# A nanobody against a RelE/ParE family toxin

A tryptophan on one of the target's helices is the most distinctive residue of this site, with charged helical residues nearby and a partly hydrophobic stretch of strand further along. The target is a type II toxin-antitoxin system RelE/ParE family toxin from Verrucomicrobiota, and the binder is a nanobody. All structures and outcomes here are computed, and no binding has been measured.

Target sequence: MSRTLLYHSAIQREIRGILNYYEDISEQLADDFWDELTSAFDYARRFPFLHHFDPSGRRRCNLKRFPYHFLFLVTDLEIKVTVVRHNSRNPDYGALRR

Starting nanobody: QVKLEESGGGLVQAGGSLRLSCAASGSTFRIVLYGWFRQAPGKEREFVADINSGNGITYYADSVKGRFTIYRDNYKNTVYLQMNSLKPEDTAVYYCNAFVRGGYRDYWGQGTQVTVSS

Predicted structure:
Amino acid sequence: MSRTLLYHSAIQREIRGILNYYEDISEQLADDFWDELTSAFDYARRFPFLHHFDPSGRRRCNLKRFPYHFLFLVTDLEIKVTVVRHNSRNPDYGALRR
Amino acid sequence: QVKLEESGGGLVQAGGSLRLSCAASGSTFRIVLYGWFRQAPGKEREFVADINSGNGITYYADSVKGRFTIYRDNYKNTVYLQMNSLKPEDTAVYYCNAFVRGGYRDYWGQGTQVTVSS
């Protein structure tokens, strides 16, 4: 019933980079980012169609506390996160990943 | 502060199966992701799979989806990679990985060789 969550191979590097950035500011901020991101991934997995579309045509989830979003693809069996990026990042960055 | 020991690598024919194991010790309460990466000769280390230590959600690279399964025994601090339908392109050294909060750094095992013959 629930969809399998997948990543594009670049997601690991993107998440780790953001966590290192916030860890340099404070450990609590990095922990808060991780907790919100992973909750948002699970929410997108459970309720993918409640998420609006990015101009690239991918579904989009904006984090609430942090200026980041992720894009994802949905099939009947799977949700795949294809990019995690800053809201100000070039909107073409990672937008066509499959 | 975290130590990882892999086992289960070896030689197997294409279409065969192997199960890799990774035992974690040390400050394991800080691990947020257990993972597997692999590195073929002349290539960069690439992500294979990980599992979130808190909620158990798994993530896979496209190249292994449907063939590999990551799972863990939370009681024993051990993570496994079940590899089915192996192909020659799966040949690599497989590394266990722990991603650890409180610095958000990676710890790596020594690697275990997997060789898939046609």

Numbering is sequential along each chain and follows no antibody scheme. At the start, the binder's CDR1 rests on the target's Trp34, CDR3 reaches across target residues from Arg16 to Asp35, and CDR2 and the framework cover target Leu5, Leu6, Tyr7 and Gln12. Each round applies replacements to the best design so far and is compared with it.

## Polar contacts of CDR2 and CDR3

Round 1, D50F/R101H, comes out behind in the prediction. Binder Asp50 in CDR2 had hydrogen-bonded to target Gln12, and binder Arg101 in CDR3 had formed salt bridges with target Asp31 and Asp35. Phenylalanine cannot make that hydrogen bond, and histidine is shorter than arginine and mostly neutral. The variant has no reliable pose, so either loss could be responsible.

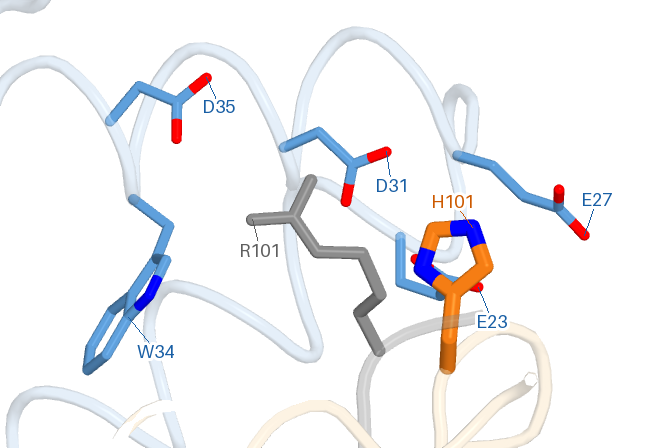
R101H near target Asp31, Trp34 and Asp35, with the old side chain gray, the new one orange and target residues blue. Only one of the repeated predictions is pictured each time, with dashes for its possible hydrogen bonds; the discussion ignores those that don't recur across predictions.

With R101H/Y104W in round 2, predicted affinity falls and the nanobody again cannot be placed confidently. Besides losing Arg101, the binder gives up Tyr104, which lay against target Leu19 and Ala30 and hydrogen-bonded to Asp31. Tryptophan is bulkier and lacks the hydroxyl, though the shared R101H could also account for the result.

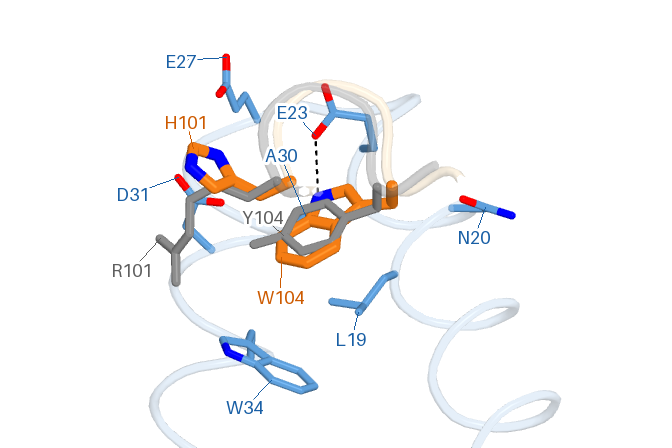
Y104W and R101H beside target Leu19, Glu23, Ala30, Asp31 and Trp34.

The modelled interface deteriorates under V32I/Y59H/F99W/D106E in round 3. Binder Val32 had touched target Trp34, Tyr59 had covered target Leu5 and Tyr7, and Phe99 and Asp106 had both met target Arg16. Each replacement is fairly conservative, but three add size at existing contacts. Without a dependable pose, their effects cannot be separated.

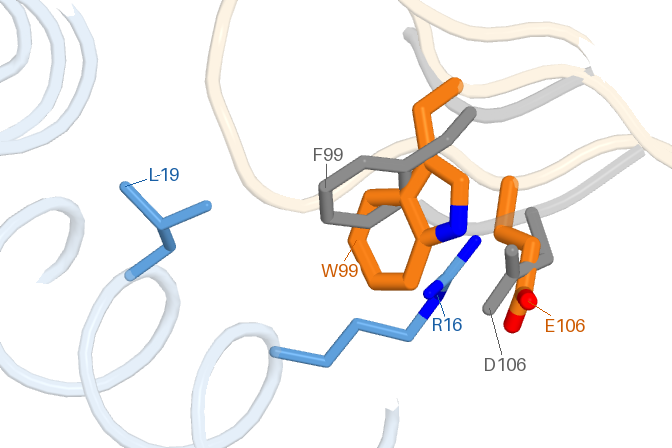
F99W and D106E near target Arg16 and Leu19, with the variant laid onto the earlier design's pose.

Round 4 tries R30G/D50R/Y59G/Y104N, and predicted affinity falls. Binder Arg30 had no stable contact, but the other replacements remove two packed aromatic rings and reverse the charge facing target Gln12. Any of these could explain why no clear pose emerges, and the starting design stays in place.

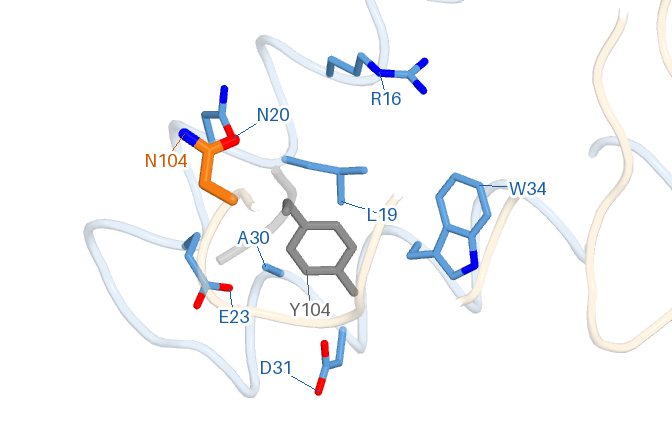
Y104N near target Leu19, Ala30, Asp31 and Trp34, with the variant laid onto the earlier design's pose.

## CDR3 on the helices, and neighboring loop positions

In round 5, Y34L/G102R comes out ahead in the prediction. Binder Gly102 in CDR3 only grazed target Glu23 and Glu27, whereas arginine forms a salt bridge with Asp31, a plausible benefit on this acidic surface. Binder position 34 in CDR1 has no lasting contact as either tyrosine or leucine. Elsewhere, binder Tyr59 now reaches target Phe41 and binder Tyr60 reaches target Thr4. Neither replacement is tested alone, and both are carried forward.

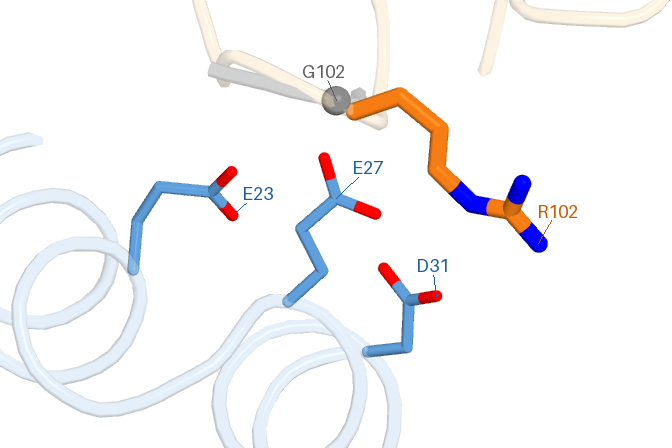
G102R beside target Glu23, Glu27 and Asp31.

Predicted affinity falls sharply with T58A/F99I in round 6, which yields no trustworthy pose. Binder Thr58 in CDR2 had hardly touched target Leu5, while binder Phe99 had packed against target Arg16 and Leu19. Position 99 is thus the likelier cause, although the pair does not prove it.

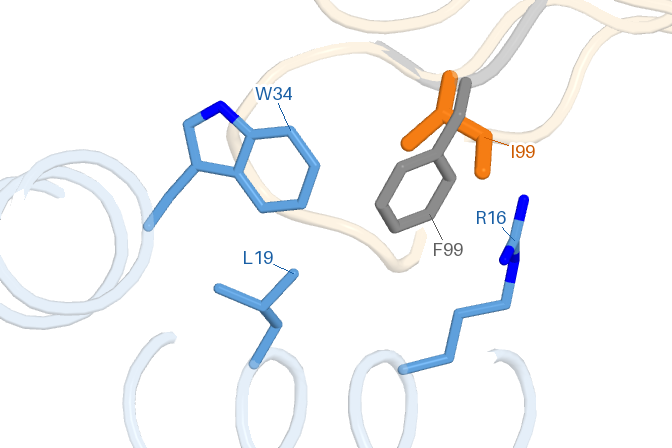
F99I near target Arg16, Leu19 and Trp34, with the variant laid onto the earlier design's pose.

Round 7, F29S, leaves predicted affinity about level. Neither side chain at this CDR1 position holds a contact with the target. A hydrogen bond appears between binder Asp50 and target Tyr7 without evident benefit, and the replacement is not kept.

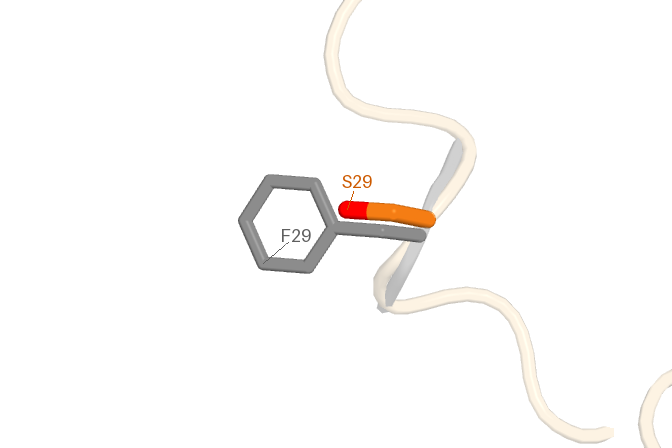
F29S, with no target residue close enough to be drawn.

F99V alone, in round 8, comes out far behind in the prediction and has no reliable pose. This isolates binder position 99. Valine may be too short to cover target Arg16 and Leu19 as the ring did, and, like isoleucine, it branches next to the backbone, which may suit this position poorly.

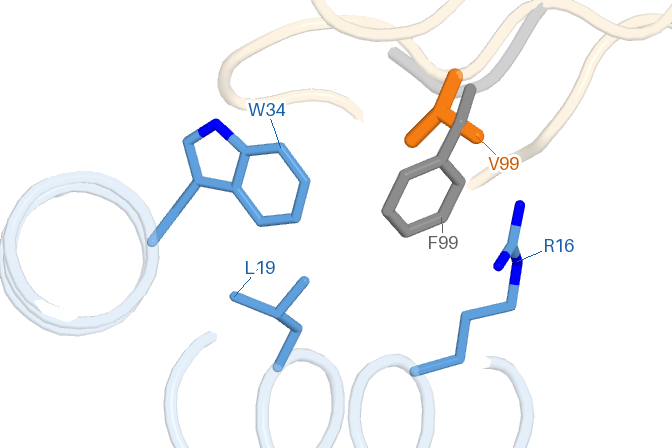
F99V near target Arg16, Leu19 and Trp34, with the variant laid onto the earlier design's pose.

Round 9 introduces T58L/F99L, and the modelled interface improves. Binder Leu99 still packs on target Arg16 but trades Leu19 for Trp34, and binder Asn97 regains a hydrogen bond to Arg16. Leu58, like the threonine, only brushes target Leu5. Position 99 evidently needs no ring; leucine, like phenylalanine, branches further from the backbone, which may be what matters. The gain belongs to the pair, and both are kept.

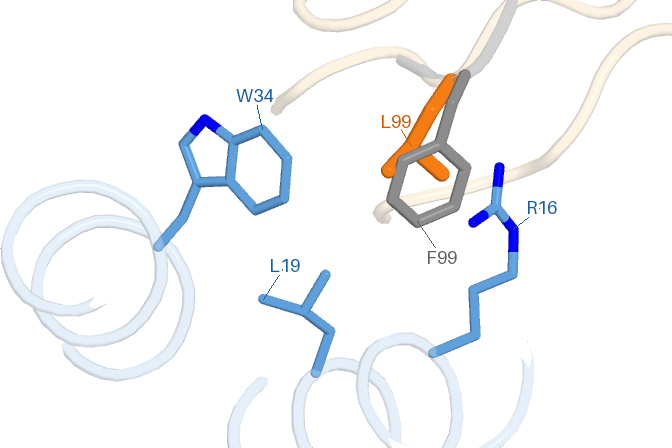
F99L among target Arg16, Leu19 and Trp34.

## Around Trp34 and the adjoining helix surface

The modelled interface deteriorates severely in round 10, with L33W/Y59W/R101N/R102Y. Large tryptophans replace binder Leu33, which lay on target Trp34, and binder Tyr59, which lay on target Leu5 and Tyr7. The binder also loses Arg101, paired with target Asp31 and Asp35, and Arg102, by now resting on target Glu27. Crowding and lost charge are both plausible, but there is no confident pose to distinguish them.

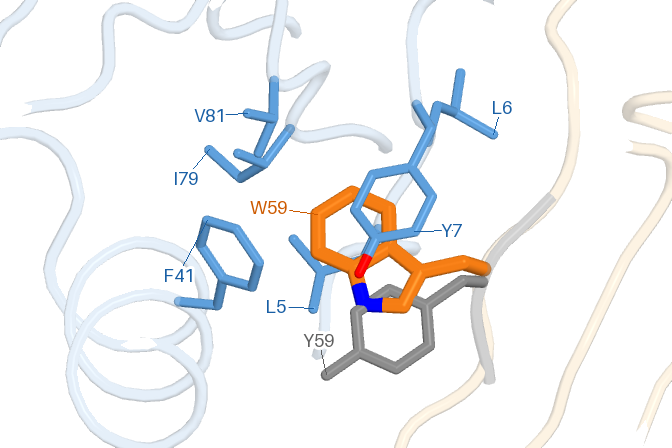
Y59W near target Leu5, Tyr7, Phe41 and Val81, with the variant laid onto the earlier design's pose.

Round 11 tests L33Y by itself, and predicted affinity falls steeply. The binder's leucine had packed against target Trp34, and the tyrosine variant cannot be placed reliably. Together with the previous round, this suggests that the space beside Trp34 suits a compact aliphatic group better than a large ring.

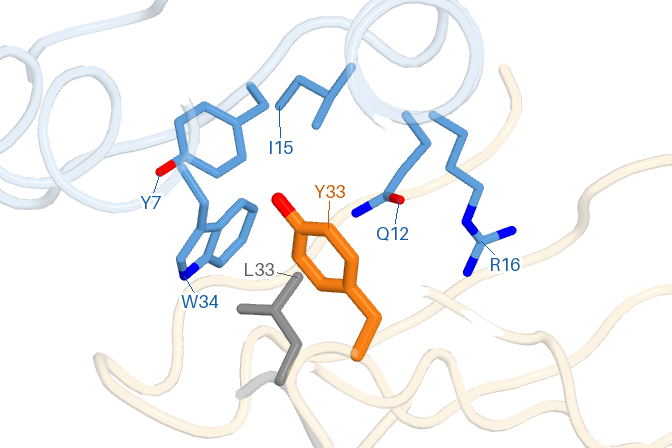
L33Y near target Tyr7, Gln12, Ile15, Arg16 and Trp34.

Predicted affinity rises with F29S/S53T/I57V/V100A in round 12. In CDR2, binder Val57 packs on target Asp42 just as isoleucine did, and the other three positions make no steady contact before or after. The contacts do not explain the gain. All four replacements are carried forward, including F29S, which was neutral alone in an earlier design.

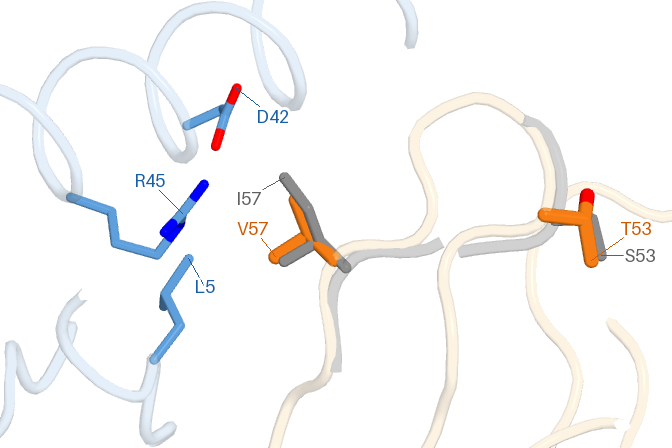
I57V and S53T near target Leu5, Asp42 and Arg45.

L58F/Y104N, in round 13, comes out well behind in the prediction, with no dependable pose. Binder Leu58 had only skimmed target Leu5, but binder Tyr104 had packed on target Leu19, Ala30, Asp31 and Trp34 and hydrogen-bonded to Asp31. Asparagine can form hydrogen bonds but lacks the reach and surface of the ring. That loss is the likelier cause, though it is not isolated.

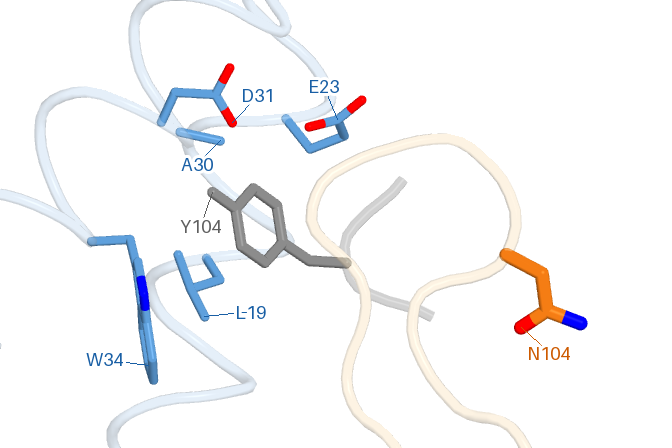
Y104N near target Leu19, Ala30, Asp31 and Trp34, with the variant laid onto the earlier design's pose.

For N52L in round 14, the modelled interface deteriorates greatly. Binder Asn52 in CDR2 made only slight contact with target Trp34 and Thr38. Leucine packs on both, but binder Val57 loses its contact with target Asp42. The added bulk may displace the loop, so new packing at one position need not help the whole interface.

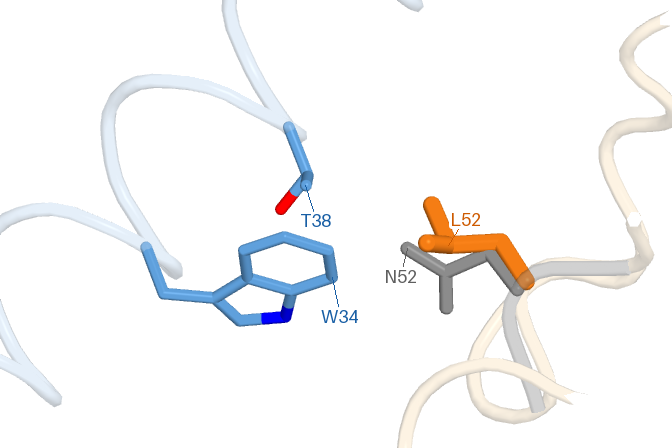
N52L beside target Trp34 and Thr38.

## CDR2 along the target's strands

Round 15 makes the replacement Y59F, and predicted affinity rises. Binder Tyr59 packed on target Leu5, Tyr7 and Phe41; phenylalanine keeps these and adds Leu6 and Val81. Without the hydroxyl, the ring probably settles more fully into this hydrophobic patch. The gain comes despite the loss of the salt bridge between binder Asp62 and target Lys80, and Phe59 is kept.

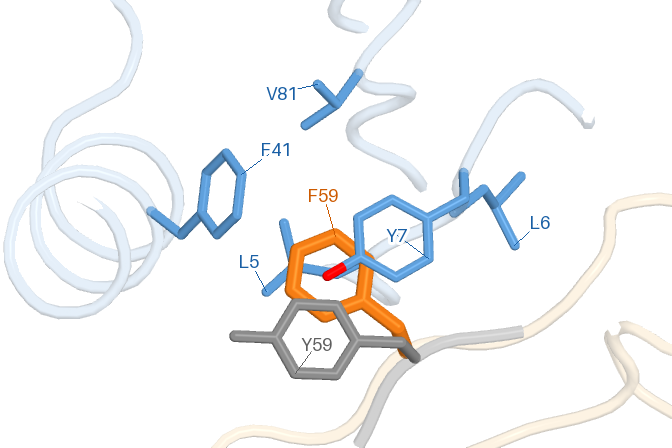
Y59F among target Leu5, Leu6, Tyr7, Phe41 and Val81.

The modelled interface is essentially unchanged by L58Y in round 16. Binder position 58 just grazes target Leu5 with either side chain, so the ring gains nothing and Leu58 stays. This tolerance also supports the inference that Y104N caused the drop in round 13.

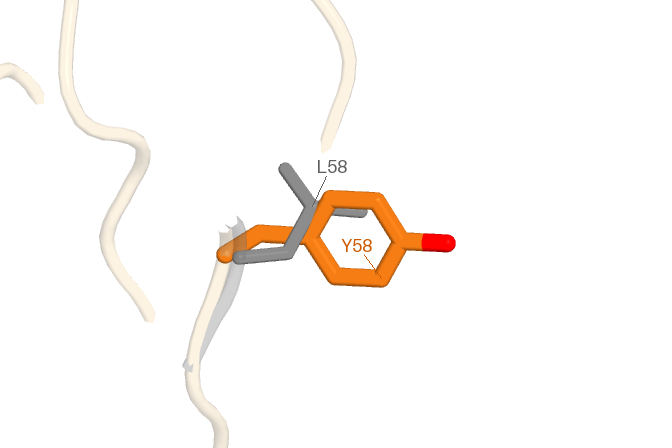
L58Y, with no target residue close enough to be drawn.

In round 17, D50K comes out far behind in the prediction and gives no reliable pose. By this stage binder Asp50 only lightly touches target Tyr7 and Gln12, so a lost contact explains little. A long, positive side chain may be crowded here or repelled by nearby target Arg16. That would also fit the earlier variants with phenylalanine or arginine at this position, both larger than aspartate.

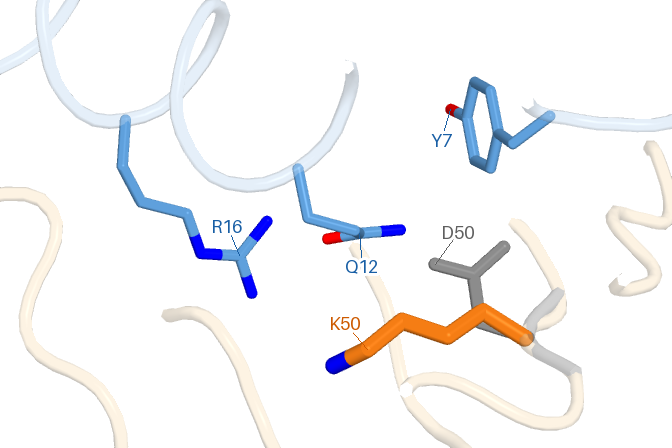
D50K near target Tyr7, Gln12 and Arg16, with the variant laid onto the earlier design's pose.

## The resulting complex

The best design overall is that of round 15, which carries F29S/Y34L/S53T/I57V/T58L/Y59F/F99L/V100A/G102R. It comes out far ahead of the start in the prediction, and its modelled interface is confident.

Final nanobody: QVKLEESGGGLVQAGGSLRLSCAASGSTSRIVLLGWFRQAPGKEREFVADINTGNGVLFYADSVKGRFTIYRDNYKNTVYLQMNSLKPEDTAVYYCNALARRGYRDYWGQGTQVTVSS

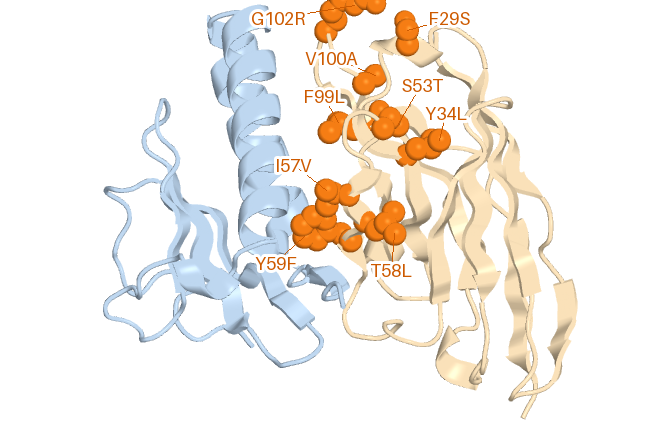
The whole final complex, with the target pale blue, the binder pale orange and the side chains that differ from the start as orange spheres.

## What this target wants from a binder

The predictions favor hydrophobic side chains of the right shape in two places. Around target Trp34, these are binder Val32, Leu33 and Leu99, joined by Tyr104, which also hydrogen-bonds to target Asp31. At the strands, binder Phe59 fills the patch around target Leu5, Phe41 and Val81. The framework contributes too: binder Phe37 and Phe47 pack on target Gln12, and Tyr60 forms backbone hydrogen bonds with target Leu5 and Tyr7.

Complementary charges border this packing, with binder Asp106 against target Arg16, Lys65 against target Glu78 and Arg102 resting on target Glu27. Every variant lacking binder Arg101 comes out behind in the prediction, but it is never replaced alone and is not among the final contacts, so its role is uncertain. Binder positions 29 and 58 appear tolerant.

The predictions argue against a large ring at binder position 33, valine and probably isoleucine at 99, lysine at 50 and leucine at 52. Less directly, they argue against giving up the tyrosine at 104.